User: The target is the DNA replication protein DnaD from Paenibacillaceae.

Target sequence: MNNDAKKSWTDGMLAGMMSGSVSVPYLLIKYYRKLNLTDVEAMILIQMIAFKEKEMMDFPTHEDIQQRMTSSGEVVIKGLQKLVMGGIITIEEDFDRESGIQSERYNFTALYTRIAALLLEEQSKVKPLNLSPKQEDSSVSVKKKEDNVFLMFEREFARPLSPMECETISGWLDLDRYSLELITAALKESVFAGKLNFRYIDRILLEWSRNRVFTAEQAKEYSQKFRSGTR

Starting nanobody, numbered sequentially: QVQLVESGGGLVQPGGSLRLSCAASGRSFLLYAMNWVRQPPGKGLEWVSGIDSVEGITTYADSVEGRFTIIRDNDKKMVYLQMTSLKTEDTAVYYCARTQNKGGPLEYEGQGTQVTVSS

Backbone model:
């Protein structure tokens, strides 16, 4: 091997080393099995992080991802679909009014939130809590519960409700026949998701109706099944 | 910004049939579960049918099961609702809606398509 070939090899190796690294969260590596993710799904997430951090590509296609994996395109698209449908990652959309172009990006907040919950659980070694200390004495009259739902919404929104918003809540109770407890649960899910608005809450209630979720207890079980990966 | 466009509604007699279409756009179509929701006159939205992205599993509201069929064509980015044995209770504006995850909100964007079942 002559001096020009050795220099070329050295320059190539240096460029490879200088191309940087991708920071993969250690806790993703440690916990992805506990999120019910397969090795393929974990690698899909790692590739997506790499595309975002090194190539500024916020919405790689499944073909882009597949070209860096040994898995078939069918396996990659199904893995990506499961990550989205399972709520591990979400899709955000932006609309540029000047160009009329709609763009998409993946958001990893849900993934990191679930990982953080697992870390907190392990560190605290939390025993199952009976969160129901004796509460029968605190049962408010049924009439006050309906008044309280309007106040509860105003408290969470940190403003008075508009007449249209009040009519929306009344419609959920009177026309759609949702229980007060179910509406309250949907409000709490909206607060948890950081998307506190009536349209989002209405979509949650509609999704629960689609899955025959009619009580707050059923809503809790429904949400826990998705977070555990159980159908 | 319209990524979902409904069409195919119309006036039909009870017992008749109708096929609704939803044209989708964007690179993310394959990642969404797709749904039909409807708004009867003077009422709120009610869910009609859904088809997931992963396995193509179909689900139906009790009121339409056995009469309606949801179909997904990923190559054409189309969703269909084949409606048969239509009843006056099926009169509504029908919207195509999508869902990213189970338990998450249904999202709709189009103007919908009117279905009127009347003799």

Expert: Every structure and outcome here comes from prediction rather than measurement.

User: What does the binder change S53P do in the first round?

Expert: The binder's Ser53 rests against the target's Gln81 and makes a backbone hydrogen bond to it. The variant scores about level with the start, which remains the current lead. Proline still touches Gln81, but the hydrogen bond goes as the binder shifts, suggesting that this bond contributes little here.

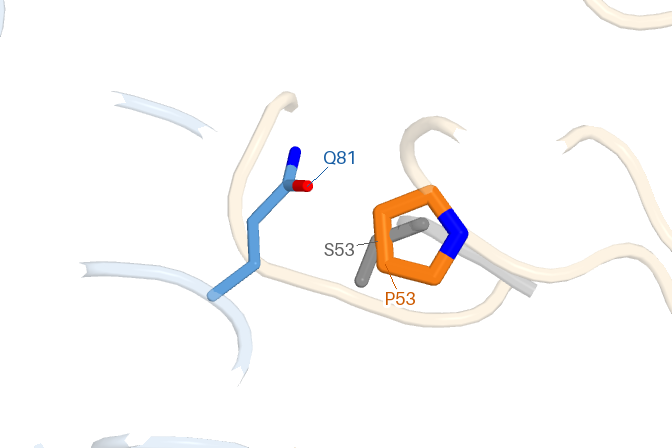
S53P beside target Gln81, with the old side chain gray, the new one orange and the target blue. Only one of the repeated predictions is pictured each time, with dashes for its possible hydrogen bonds; the text follows the consensus of the predictions, so the two can differ.

User: What about K102R, G103S and P105E together?

Expert: Lys102 grazes the target's Met85, while Gly103 and Pro105 have no lasting contacts. Predicted binding is stronger, and all three changes enter the current lead. Arg102 forms a hydrogen bond with Met85, backbone to backbone, despite lying near the target's positive Arg114. Ser103 and Glu105 remain unengaged. The binder also moves, so its Arg27 bonds to target Glu104 and its Ser28 switches from Glu104 to Glu93. These bonds may explain the gain, but no single change can be credited.

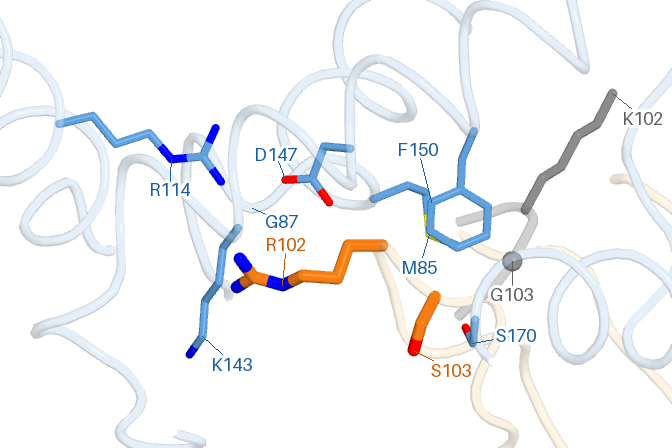
K102R and G103S, with target residues including Met85, Gly87 and Arg114.

User: And Y32F, I57S and R102S?

Expert: Tyr32 lies against the target's Val84, Met85 and Ile91, Ile57 has no steady partner, and Arg102 bonds to Met85. This variant scores below the current lead. Ser102 keeps the backbone bond, but Phe32 loses Met85 as the binder shifts. The tyrosine hydroxyl may help seat the ring, though the other changes could also be responsible.

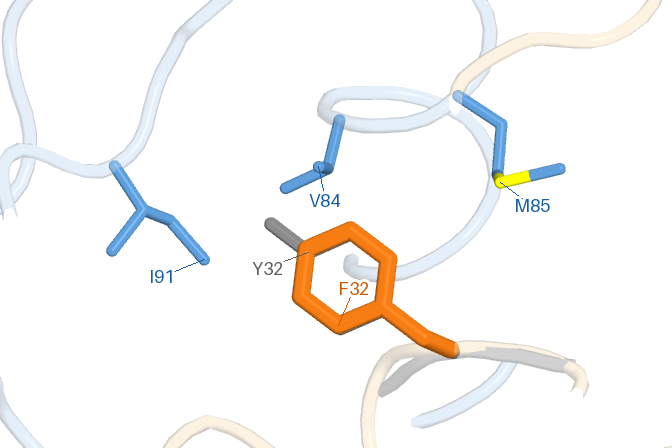
Y32F with target Val84, Met85 and Ile91.

User: How do Y32I, E55D and S103R fare?

Expert: Tyr32 covers that same hydrophobic patch, Glu55 forms a salt bridge with target Lys78 while sitting near Glu74, and Ser103 has no stable contact. Predicted binding is far weaker. No reliable bound arrangement emerges, so the new contacts are unknown. Isoleucine may cover the patch poorly, and the shorter aspartate may struggle to reach Lys78.

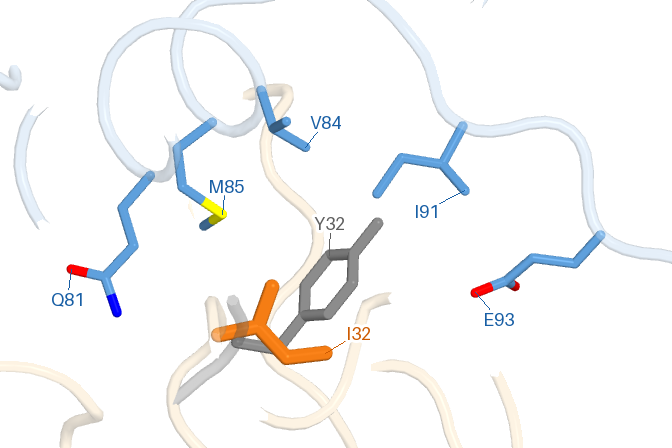
Y32I overlaid on the earlier pose, with target residues including Val84, Met85 and Ile91.

User: What happens with L30I, V54I and G56D?

Expert: Leu30 bonds through its backbone to target Gln81, Val54 touches Glu74, Ile77 and Lys78 on a target helix, and Gly56 has no regular partner. The trio scores above the current lead and is carried forward. In an adjusted pose, Ile30 keeps the bond and adds packing against target His62 and Ile77, while Ile54 retains valine's partners. A closer hydrophobic fit plausibly outweighs binder Leu31 losing target Tyr106, although the changes are not tested separately.

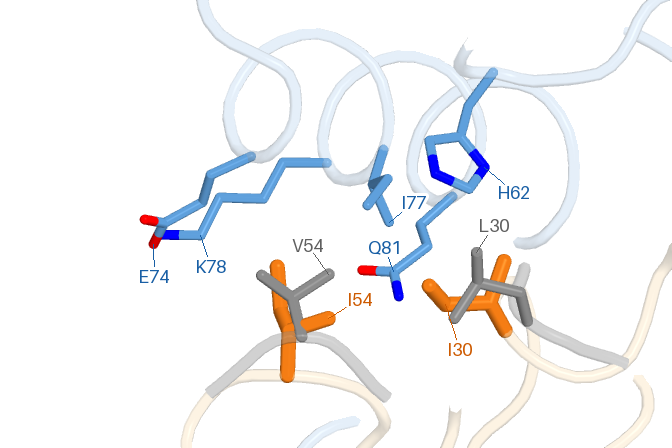
V54I and L30I among target His62, Glu74, Ile77, Lys78 and Gln81.

User: What does S53Y do alone?

Expert: Ser53 hydrogen-bonds to the target's Gln81. With tyrosine, predicted binding is weaker. The ring presses against target Ile77 and Gln81 without that bond, and the binder moves, separating its Ile30 from His62 and its Ile54 from Ile77. Some packing appears elsewhere, but the ring seems too bulky for this spot.

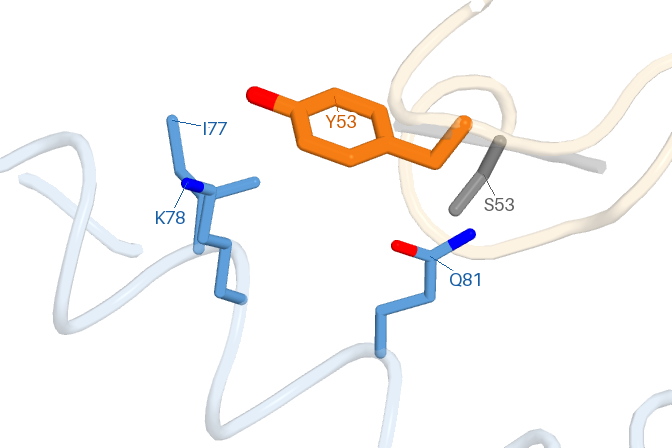
S53Y beside target Ile77, Lys78 and Gln81.

User: How does a round with R27K, E55L and R98K go?

Expert: All three original residues form salt bridges to the target: Arg27 with Glu104, Glu55 with Lys78, and Arg98 with Glu93. Arg27 also leans on Phe59 and makes a backbone bond to Glu104. The variant scores far below the current lead and cannot be placed with confidence. Leucine removes a charge, while lysine keeps one but lacks arginine's flat, multiply hydrogen-bonding tip. Either difference could matter.

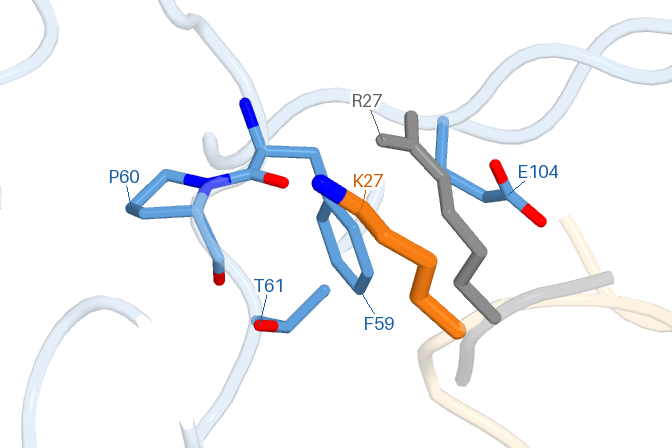
R27K overlaid on the earlier pose, near target Phe59, Pro60, Thr61 and Glu104.

User: What about I30T, Y32N and R102L?

Expert: Ile30 contacts the target's His62, Ile77 and Gln81, Tyr32 covers the patch around Val84, and Arg102 bonds to Met85. Binding is predicted to be much weaker, with no dependable pose to inspect. Putting smaller, polar side chains at two packing positions probably sacrifices hydrophobic burial, though Leu102 may contribute too.

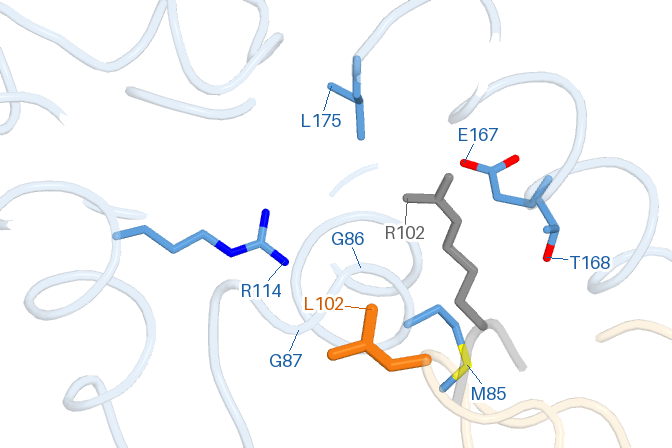
R102L overlaid on the earlier pose, with target residues including Met85, Gly86 and Arg114.

User: And R27Y, I54N and R102K?

Expert: Arg27 engages target Phe59 and Glu104, Ile54 sits against Glu74, Ile77 and Lys78, and Arg102 meets the backbone of Met85. This combination scores far below the current lead. Its placement is too uncertain to show contacts, but losing the charge at 27 and the hydrophobic side chain at 54 are both plausible causes.

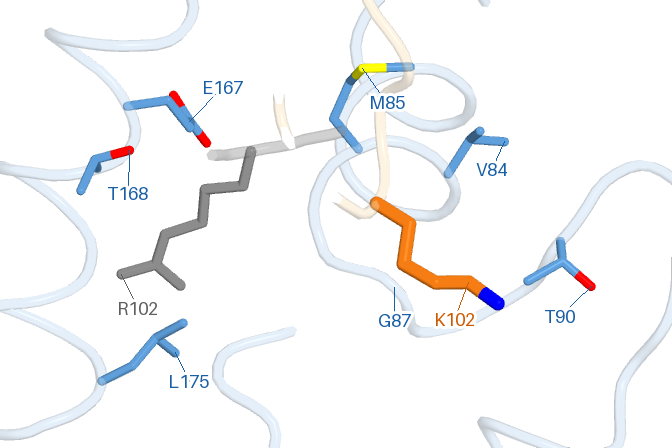
R102K overlaid on the earlier pose, with target residues including Val84, Met85 and Gly87.

User: What comes of E107Q?

Expert: The binder's Glu107 lies near the target's Glu93, and both are negative. Predicted binding is stronger with glutamine, so the change joins the current lead. The pose shifts, and Gln107 makes no persistent target contact. The likely benefit is relief from repulsion, since glutamine keeps roughly the same shape without the charge.

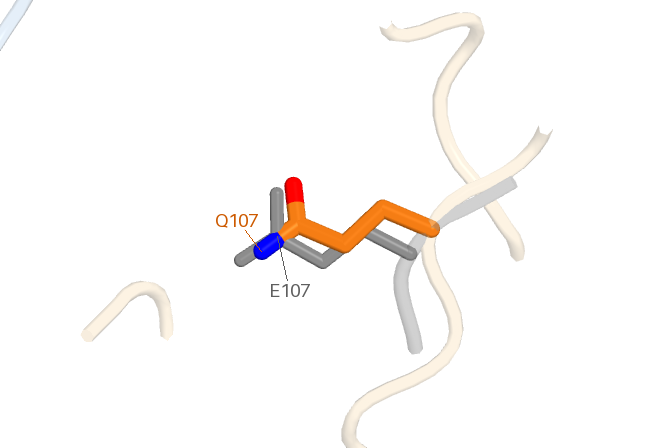
E107Q, with no target residue close enough to be drawn.

User: How about Y32I, S53P and S103R?

Expert: Tyr32 rests on target Val84, Met85 and Ile91, Ser53 bonds to Gln81, and Ser103 is unengaged. The result scores far below the current lead. Ile32 only skims the patch, Pro53 touches Gln81 and Met85 with a backbone bond to Gln81, and Arg103 finds no steady partner. The binder shifts, and its Gln1 loses bonds to target Glu93 and Gln102. Since S53P is neutral in the starting design, the missing ring at 32 is a likelier cause, though the background now differs.

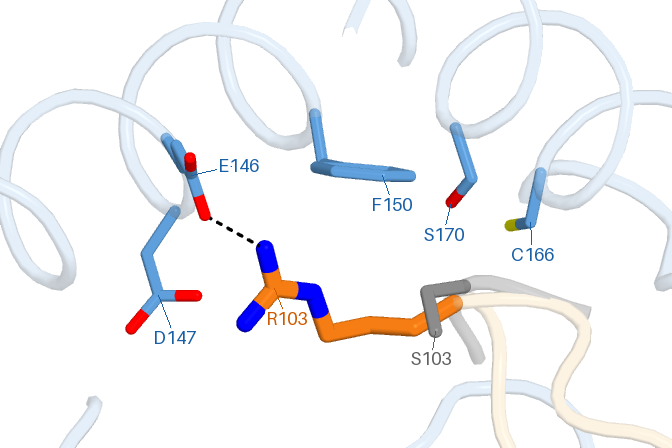
S103R with target residues including Glu146, Asp147 and Phe150.

User: What does R27F do by itself?

Expert: Arg27 lies against target Phe59 and holds Glu104 through both a salt bridge and a backbone bond. Predicted binding becomes far weaker, and no trustworthy pose is found. This round isolates position 27. Phenylalanine could in principle pack with Phe59, but it cannot pair with a carboxylate, which suggests that arginine's charged tip is important.

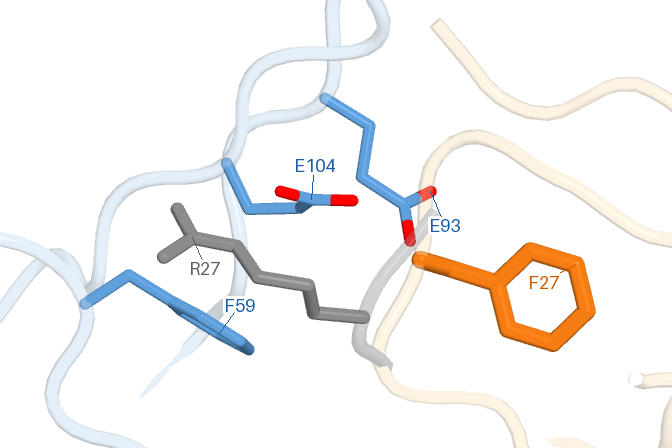
R27F overlaid on the earlier pose, near target Phe59, Glu93 and Glu104.

User: And R27Y, S28G and R98H?

Expert: Arg27 holds target Phe59 and Glu104, while Ser28 and Arg98 meet Glu93 through a hydrogen bond and a salt bridge, respectively. The variant scores far below the current lead, without a convincing bound position. These changes probably leave both acidic target residues short of partners.

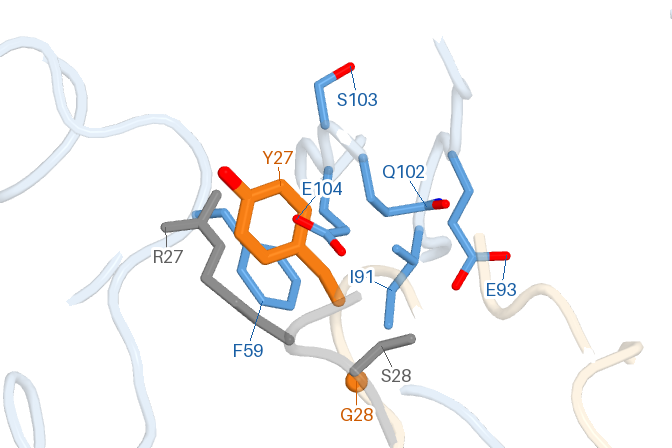
R27Y and S28G overlaid on the earlier pose, with target residues including Phe59, Glu93 and Glu104.

User: What happens with S53T, I54R and Q100R?

Expert: Ser53 bonds to target Gln81, Ile54 nestles against Glu74, Ile77 and Lys78, and Gln100 brushes Met85. Predicted binding is much weaker. Thr53 preserves the bond, and Arg100 only grazes Val84 and Met85. Arg54, however, loses the packing and puts a positive charge near Lys78, whose salt bridge with binder Glu55 disappears. That disruption is the most plausible cause, though it is not isolated.

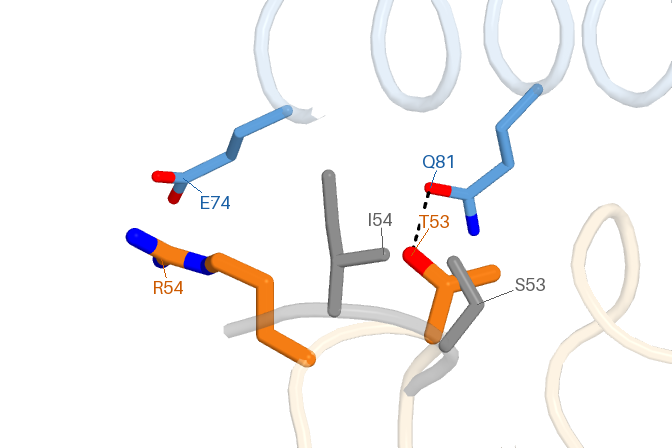
I54R and S53T with target Glu74 and Gln81.

User: What about G26H, R27M and Y32V?

Expert: Gly26 lightly touches target Gln102 and Glu104, Arg27 engages Phe59 and Glu104, and Tyr32 covers Val84, Met85 and Ile91. This set scores far below the current lead. In a shifted pose, His26 just reaches Glu104, Met27 keeps the packing and backbone bond without the salt bridge, and Val32 merely skims Ile91. Binder Leu31 picks up Val84 and Ile91, but that apparently cannot make up for the lost charge and ring.

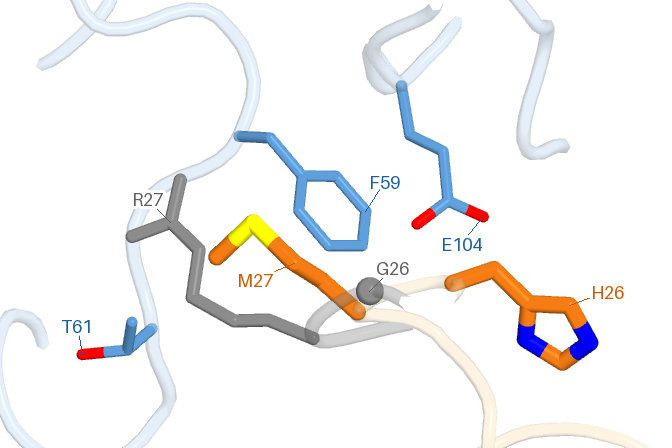
R27M and G26H near target Phe59, Thr61 and Glu104.

User: Which design is best overall?

Expert: It is the one carrying L30I, V54I, G56D, K102R, G103S, P105E and E107Q. It scores far above the start, and its interface is predicted with moderate confidence.

Final sequence: QVQLVESGGGLVQPGGSLRLSCAASGRSFILYAMNWVRQPPGKGLEWVSGIDSIEDITTYADSVEGRFTIIRDNDKKMVYLQMTSLKTEDTAVYYCARTQNRSGELQYEGQGTQVTVSS

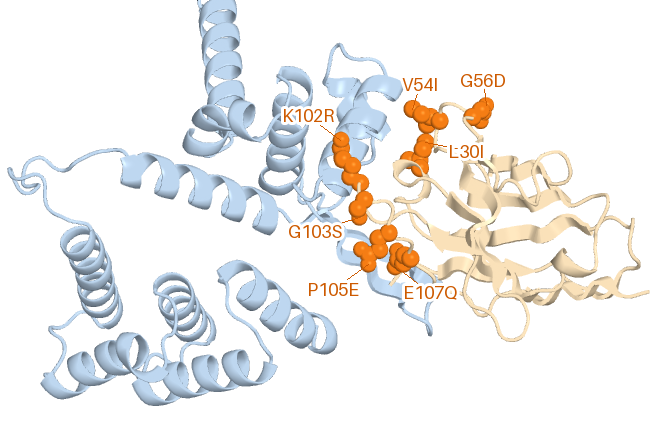
The final complex, with the target pale blue, the binder pale orange and side chains that differ from the start as orange spheres.

User: What does this target want from a binder?

Expert: The predictions favor complementary charge at the target's acidic strands. Binder Arg27, against Phe59 and Glu104, has the clearest support, as every variant replacing it scores far lower. Ser28 and Arg98 partner the target's Glu93, and neutral glutamine is preferred to glutamate at nearby binder position 107.

Along the target's helical surface, they favor hydrophobic Ile30 and Ile54 around Ile77, a small residue such as Ser53 beside Gln81, and acidic Glu55 opposite Lys78. Binder Tyr32 supplies a broad ring over Val84, Met85 and Ile91, while Arg102 bonds to Met85 through its backbone. Apart from position 53, these preferences rest on combined changes and are less certain.

The predictions argue against removing the binder's arginine at 27, placing a bulky ring at 53 or leaving a negative charge at 107. More tentatively, they disfavor shrinking residue 32 or bringing a positive charge to 54.